# A minibinder against an MPN domain-containing protein

The starting design was a helical minibinder of 77 residues, set against an MPN domain-containing protein from unclassified Acidobacteriota. All structures and binding effects described here were computed, not measured.

Target sequence: MKNSSTGIRVARAAIDAVVAHARAAAPDECCGLLIGTTDDIVAARPAWNAADDARRRYVVDPKDHFDGRRDARARGLEVVGFYHSHPRSPAAPSETDRAEASYDDYLYLIVGLAAEPPQVACFRLERGNFLEVPFVTVA

Starting design: MDGLIKRIIAIAREEAESLEKGGNRKAVLAVLDGVEEEFKVEYLRVVVKFLGKVQPGFRKEAKKLLRQLEKWERENR

In silico complex, binder last:
């Protein structure tokens, strides 16, 4: 059950951009950066999926990650996490996601295209564990 | 520049040269150039993590380097 005082806020435009990217990239996984502050995702920035098997995994391109951090800081914001898509599975961390996630305290927004409309869920990586974070979509 | 940071940059640059020419090699080298210019350990961590993910033979070395970077950050605060 969501705790109303502990959730995060996600801009509608960011959700729409992530879903559009996920649909355009299918059957490959898409990925990108979540831009914002501690409890707010204000934008999504697409990144190249550098994985050698993009149908089943994602690896955020390191130059896109680097550029995203620099650009966000110039706007008084930060990269607060990653997003990626599951073209044929639910919006929940896979075994590969759990084994490969390496940015503690990042948010991970997952779009699952197995459902229509797409399922969207958000997690925070805390000490190597994904903990689901409730969120609300805002204008 | 700290000797440990220089050594890790050199290791990462050498590992990047083992990547196929094109996008991944170019991206890693661009970030490493930025690390040297800005002297920020967090960017070096991005590169080392990436190399460990895309080069299975580098995975153990990447974990070792990341532990060294974490120790360095604690000692240089």
């Amino acid at each position: 059950m969501k705790n109303s005082s502990t959730g995060i806020r996600v801009a509608r435009a960011a959700i729409d951009a992530v879903v559009a990217h996920a649909r355009a990239a299918a059957p490959d996984e898409c990925c990108g950066l979540l831009i914002g502050t501690t409890d707010d995702i204000v934008a999504a920035r697409p990144a190249w999926n550098a994985a050698d098997d993009a149908r089943r995994r994602y690896v955020v391109d390191p130059k896109d990650h680097f550029d995203g951090r620099r650009d966000a800081r110039a706007r008084g914001l930060e990269v607060v996490g990653f997003y990626h898509s599951h073209p044929r599975s639910p919006a929940a961390p896979s075994e590969t996601d759990r084994a490969e996630a390496s940015y503690d305290d990042y948010l991970y927004l997952i779009v699952g295209l197995a459902a229509e409309p797409p399922q969207v869920a958000c997690f925070r990586l805390e000490r190597g564990n994904f903990l689901e974070v409730p969120f609300v979509t805002v204008a | 520049m700290d000797g440990l940071i220089k050594r890790i940059i050199a290791i990462a640059r050498e590992e990047a040269e083992s990547l196929e020419k094109g996008g991944n090699r170019k991206a890693v080298l661009a970030v490493l150039d930025g690390v040297e210019e800005e002297f920020k350990v967090e960017y070096l961590r991005v590169v080392v993590k990436f190399l460990g993910k895309v080069q299975p033979g580098f995975r153990k070395e990447a974990k070792k380097l990341l532990r060294q970077l974490e120790k360095w950050e604690r000692e240089n605060r």

The binder's second helix laid Ala27, Ala30 and Val31 across target Pro62, Lys63 and Phe66. Its third helix ran from target Arg69 and Arg73, met by Glu42 and Tyr43, past target Pro62, covered by Val46 and Phe50, to target loops reached by Lys49 and Lys53. Every replacement below was in the binder.

## Trial 1. Tyr43Arg + Val46Ala

Tyr43 lay against target Phe66 and Arg69 and hydrogen-bonded to Arg73, while Val46 covered target Pro62 and His65. Predicted affinity was far lower, with no reliable pose. Charge repulsion and lost nonpolar bulk may both have contributed.

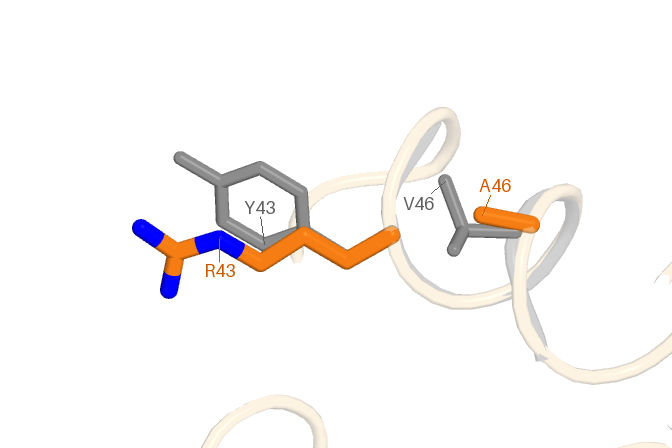
Tyr43Arg + Val46Ala, with the old binder overlaid on the new pose, old side chains gray and new ones orange; target residues, blue elsewhere, are too distant to draw. The close-ups each come from a single predicted structure, whose polar contacts are dashed; the text follows the consensus of the predictions, so the two can differ.

## Trial 2. Tyr43Glu + Lys49Met + Phe50Trp

Tyr43 engaged target Phe66, Arg69 and Arg73; Lys49 met target Ser102 and Tyr103; Phe50 covered target Ala50, Val59 and Pro62. The variant was predicted to bind far worse and could not be placed confidently, perhaps because three contact points changed at once.

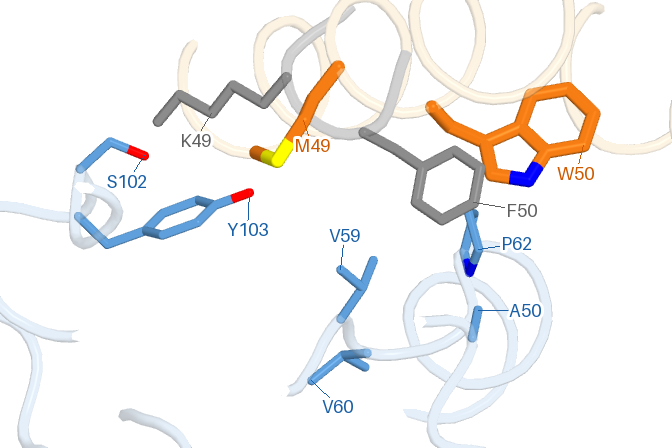
Phe50Trp + Lys49Met with target Ala50, Val59, Pro62, Ser102 and Tyr103.

## Trial 3. Gly23Arg + Glu42Asp

Gly23, in the second helix, had no steady contact, and Glu42 formed salt bridges with target Arg69 and Arg73. Predicted affinity was far higher, and both replacements were kept. Arg23 rested on target Trp48, while Asp42 only grazed target Arg69. Arginine packs well against aromatic rings, which may explain the gain, although neither replacement was tested alone.

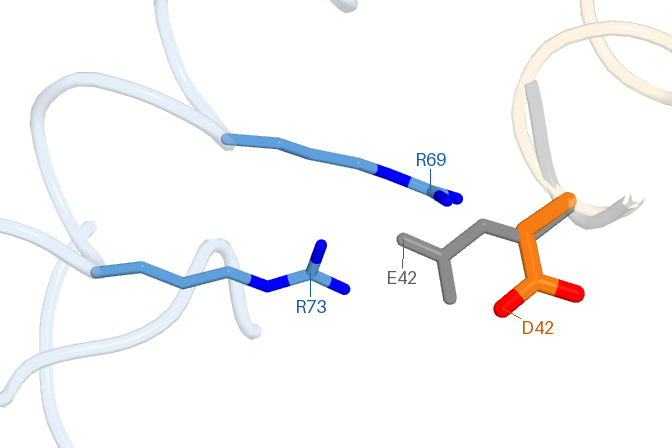
Glu42Asp with target Arg69 and Arg73.

## Trial 4. Ala27Gly + Val54Ile

Ala27 sat on target Pro62, and third-helix Val54 brushed target Ala50 and Val59. Predicted affinity was about level with the best design so far, which was retained. Gly27 only skimmed target Lys63, as Ile54 did target Val59, and binder Val31 left target Pro62. The contacts did not explain why these losses cost so little.

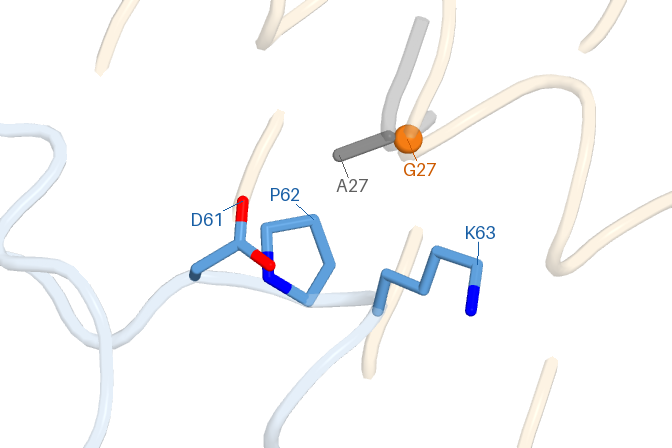
Ala27Gly with target Asp61, Pro62 and Lys63.

## Trial 5. Val28Tyr + Glu38Tyr + Asp42Tyr

Val28, loop residue Glu38 and Asp42 lightly touched target Pro62, Arg70 and Arg69, respectively. Predicted binding was far worse, and the pose uncertain. Three large rings may have crowded the interface while removing two charges suited to the target's arginines.

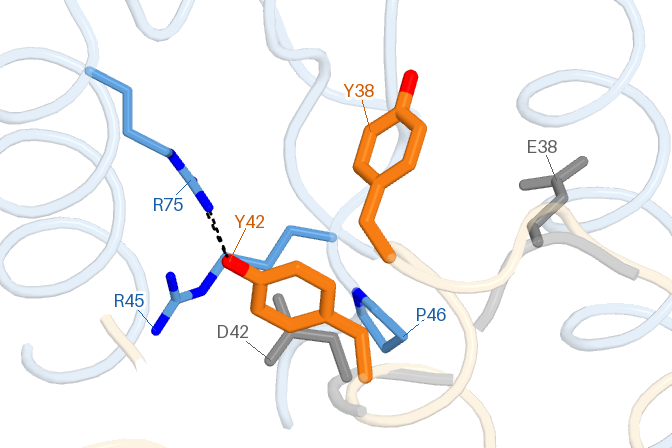
Asp42Tyr + Glu38Tyr in overlay, with target Arg45, Pro46 and Arg75.

## Trial 6. Arg23Ser + Val46Glu + Glu61Gln

Arg23 lay on target Trp48, and Val46 on target Pro62, His65 and Tyr103; fourth-helix Glu61 had no steady partner. Predicted affinity fell sharply, and no dependable pose emerged. Burying a carboxylate at position 46 would plausibly be costly.

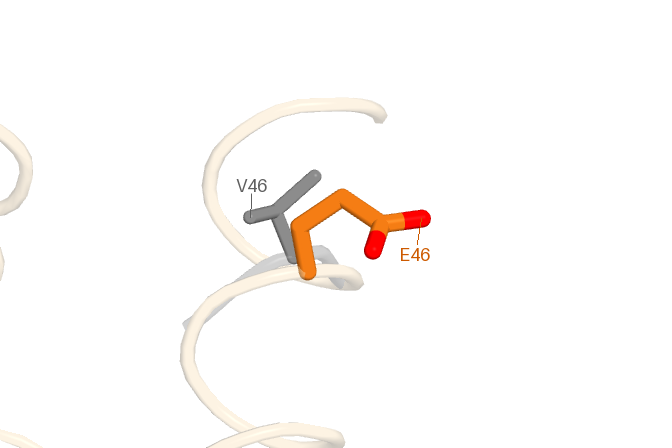
Val46Glu in overlay, with no target residue near enough to draw.

## Trial 7. Arg23Val + Asp42Gln

Arg23 met target Trp48, and Asp42 grazed target Arg69. This pair was predicted to bind far worse, with no settled placement. Shorter reach at position 23 or lost charge at 42 could have been responsible.

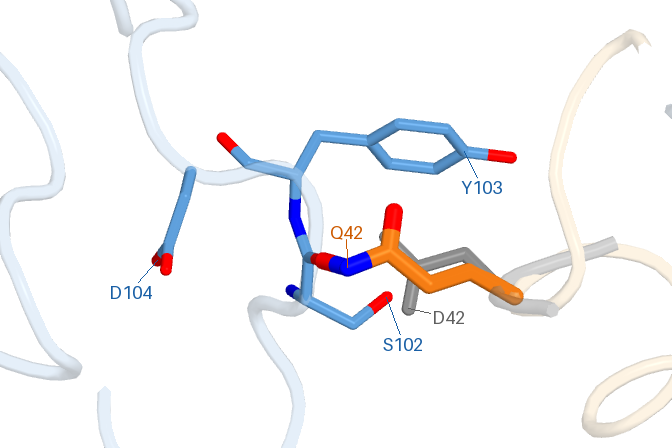
Asp42Gln in overlay, with target Ser102, Tyr103 and Asp104.

## Trial 8. Asp42Lys + Val46Tyr

Asp42 bordered target Arg69, while Val46 fitted against target Pro62, His65 and Tyr103. The result was far lower predicted affinity and an unreliable pose. Lysine probably repelled the target's arginines, and tyrosine may have overfilled the valine's space.

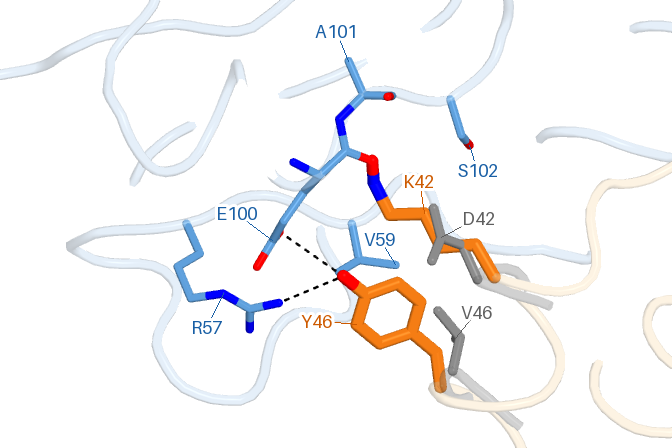
Val46Tyr + Asp42Lys in overlay, with target Arg57, Val59, Glu100 and Ser102.

## Trial 9. Arg23Gln + Asp42Leu

The old side chains again rested on target Trp48 and brushed target Arg69. The variant was predicted to bind far worse, and its position was unresolved. As in trial 7, the loss suggested that at least one of these two residues mattered.

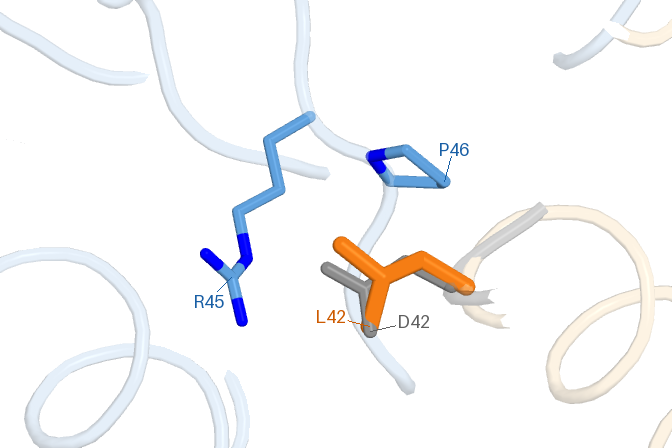
Asp42Leu in overlay, with target Arg45 and Pro46.

## Trial 10. Arg23Trp + Ala27Asn + Val46Leu

Arg23 contacted target Trp48, and both Ala27 and Val46 pressed on target Pro62. Predicted affinity was far lower, without a trustworthy pose. Larger side chains may have prevented a close approach to the proline.

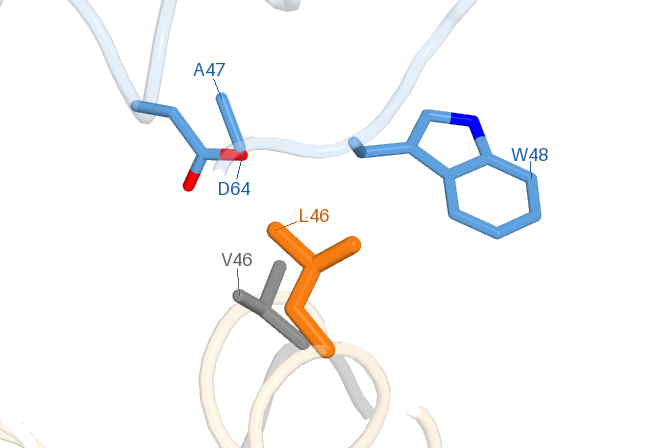
Val46Leu in overlay, with target Ala47, Trp48 and Asp64.

## Trial 11. Val31Trp + Phe50Ile

Val31 covered target Pro62, Lys63 and Phe66, and Phe50 covered target Ala50, Val59 and Pro62. Binding was predicted to be far worse. The binder took a different pose, with Trp31 on target His21 and Ala24 and Ile50 on target Ala24. Its reshaped nonpolar face presumably no longer matched the original site.

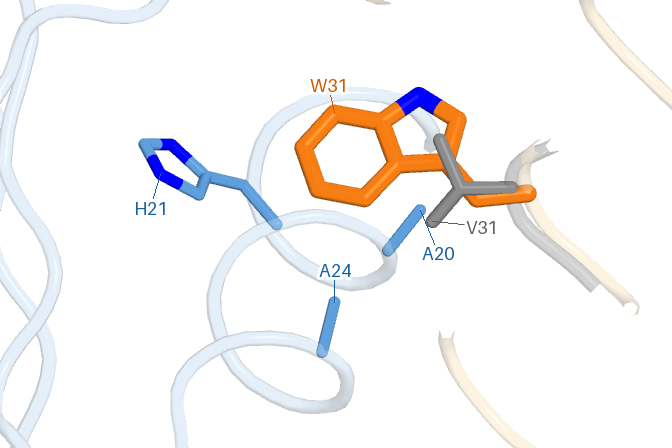
Val31Trp in overlay, with target Ala20, His21 and Ala24.

## Trial 12. Ala27Val + Tyr43Phe

Ala27 touched target Pro62, and Tyr43 combined ring packing with a hydrogen bond to target Arg73. Predicted affinity was far lower. Val27 reached target Pro62 and Lys63, but Phe43, lacking the hydroxyl, kept only target Phe66. Binder Ala30 and Val31 lost packing, although Arg23 gained a salt bridge to target Asp61. Either displacement of the second helix or the missing hydrogen bond could account for the drop.

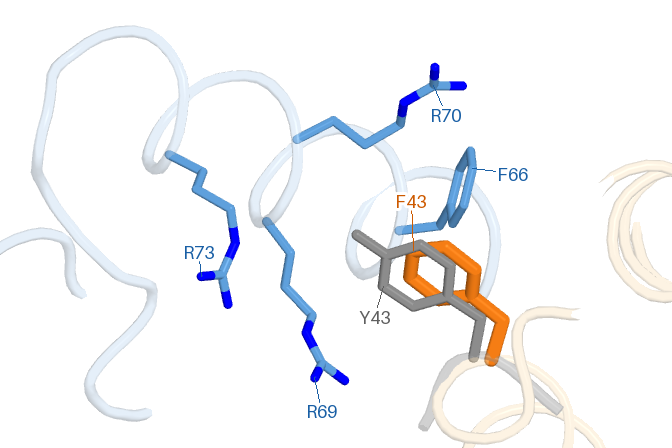
Tyr43Phe with target Phe66, Arg69, Arg70 and Arg73.

## Trial 13. Glu38Leu + Asp42Arg

The two acids lightly touched target Arg70 and Arg69, respectively. Their replacement gave far worse predicted binding and no convincing pose. Trading two negative charges for a positive one probably clashed with this basic patch.

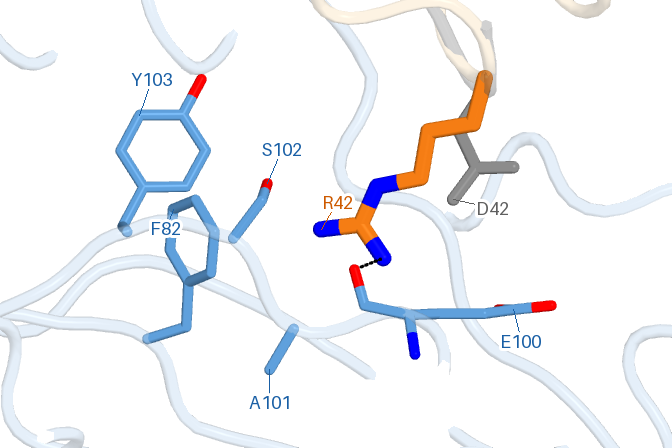
Asp42Arg in overlay, with target Phe82, Glu100, Ser102 and Tyr103.

## Trial 14. Val28Ile + Tyr43Trp

Val28 skimmed target Pro62, and Tyr43 engaged target Phe66, Arg69 and Arg73. The variant was predicted to bind worse. Ile28 settled on target Pro62 as binder Val46 left it. Trp43 kept the ring packing but not the hydrogen bond, again suggesting value in a polar link to target Arg73.

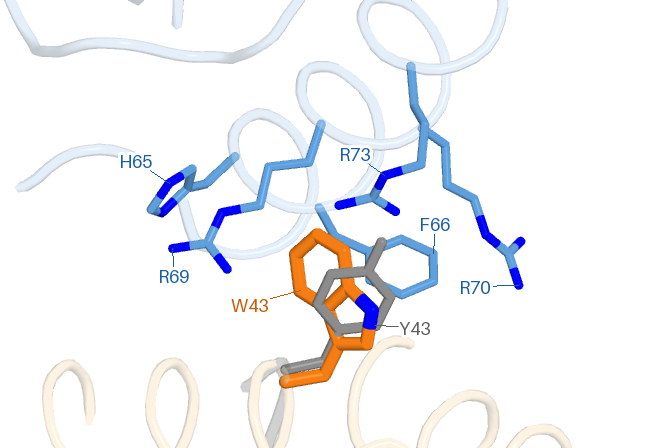
Tyr43Trp with target His65, Phe66, Arg69, Arg70 and Arg73.

## Trial 15. Leu19Ile + Gly34Leu

Loop residue Leu19 had no steady contact, and second-helix Gly34 scarcely reached target Phe66. Predicted affinity was higher, making this the best design so far. Leu34 lay against target Phe66, while Ile19 still lacked a steady partner. The added nonpolar contact may have helped, but its effect was not isolated.

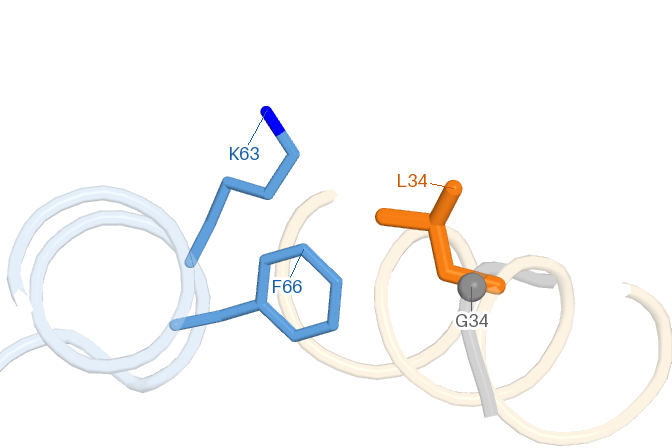
Gly34Leu with target Lys63 and Phe66.

## Trial 16. Val28Ala + Leu34Gly + Leu66Ile

Val28 brushed target Pro62, Leu34 covered target Phe66, and the binder's fourth-helix Leu66 had no steady contact. This variant was predicted to bind better, and all three replacements were carried forward. Ala28 and Gly34 only grazed those same partners, and Ile66 gained none. Binder Lys40 now lay against target Arg73, despite their like charges, and Asp42 against target Arg69. Binder Asn24 and Lys53 lost hydrogen bonds, and Phe50 left target Ala50. These mixed changes did not clearly explain the gain, but leucine at 34 appeared dispensable.

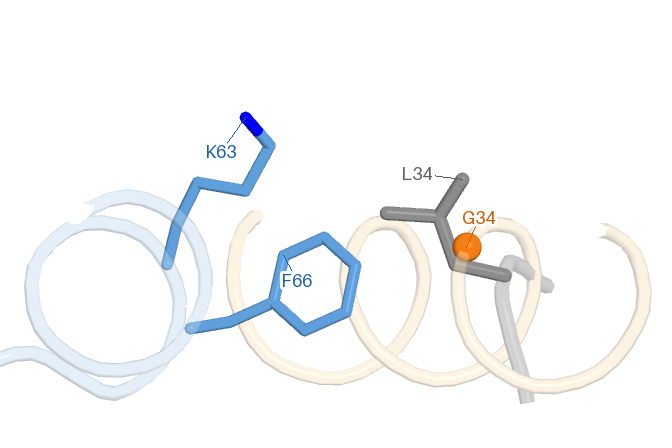
Leu34Gly with target Lys63 and Phe66.

## Trial 17. Lys49Leu + Lys53Ala

Lys49 hydrogen-bonded to target Ser102 and lay on Tyr103; Lys53 skimmed target Arg57, Val59 and Glu100. Predicted affinity was essentially unchanged, and the lysines stayed. Leu49 met target Ser102 and Tyr103, Ala53 touched target Val59 and made a backbone hydrogen bond to target Arg57, and binder Arg45 reached target Tyr103. These contacts may have offset the lost hydrogen bonds.

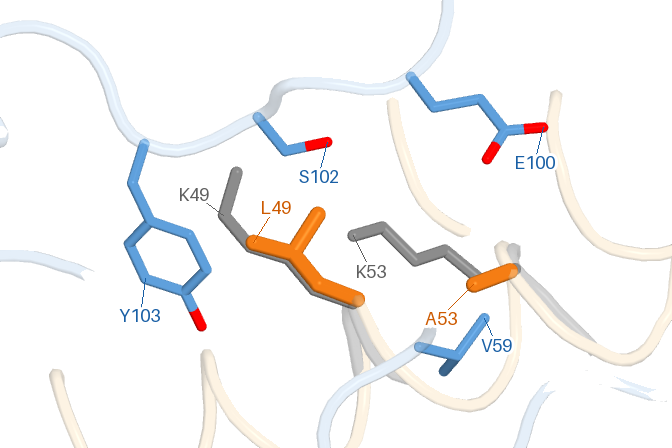
Lys49Leu + Lys53Ala with target Val59, Glu100, Ser102 and Tyr103.

## Trial 18. Arg23His + Tyr43Asp

Arg23 rested on target Trp48, and Tyr43 spanned target Phe66, Arg69, Arg70 and Arg73. The variant was predicted to bind about equally well and was not adopted. His23 hydrogen-bonded to target Asp61. Asp43 touched target Phe66 and formed salt bridges with Arg70 and Arg73, while binder Asp42 lost its bridge to the latter. Charge pairing apparently could stand in for the ring, although glutamate had not sufficed alongside the other replacements of trial 2.

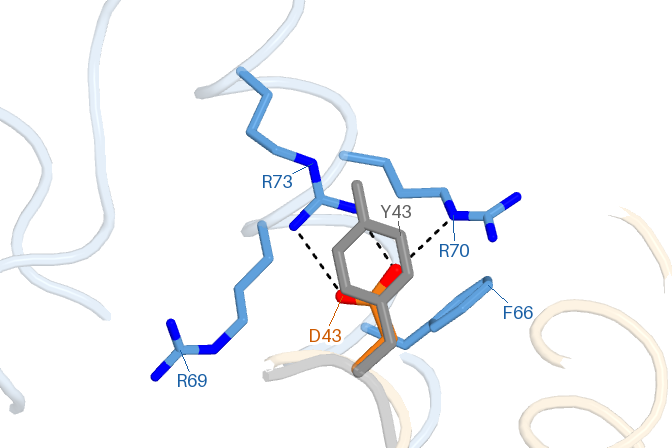
Tyr43Asp with target Phe66, Arg69, Arg70 and Arg73.

## Trial 19. Arg23Trp + Phe50Lys

Arg23 met target Trp48, and Phe50 covered target Val59 and Pro62. Predicted affinity was far lower, with no secure pose. Lysine probably suited this nonpolar patch poorly, though Trp23 may have shared responsibility.

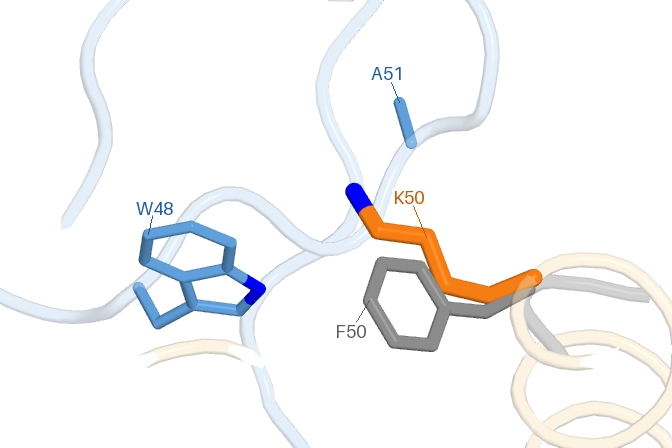
Phe50Lys in overlay, with target Trp48 and Ala51.

## The final design and the target's preferences

The best design overall came from trial 16. It carried Leu19Ile + Gly23Arg + Val28Ala + Glu42Asp + Leu66Ile and was predicted to bind far better than the start, with a confidently modelled interface.

Final design: MDGLIKRIIAIAREEAESIEKGRNRKAALAVLDGVEEEFKVDYLRVVVKFLGKVQPGFRKEAKKLIRQLEKWERENR

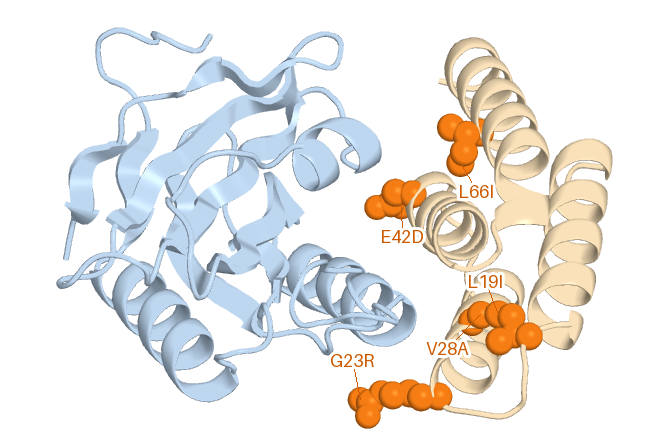
The final complex, with the target pale blue, the binder pale orange and side chains differing from the start as orange spheres.

The predictions favored a closely fitted nonpolar center: binder Ala27, Ala30, Val31, Val46 and Phe50 over target Val59, Pro62, Lys63, His65 and Phe66. Beside it, target Arg69, Arg70 and Arg73 were best met by acids at binder positions 38 and 42 and a polar partner at 43, either tyrosine or, in one combination, aspartate. At the edges, binder Arg23 on target Trp48 was favored, with histidine tolerated in that same combination, while the lysines at 49 and 53 were replaceable.

Because replacements always came in groups, the cautions remained inferences. The predictions argued against extra bulk at binder positions 27, 31 and 46, charge at 46 or 50, loss of the acid at 42, and positive side chains at 42 or 43.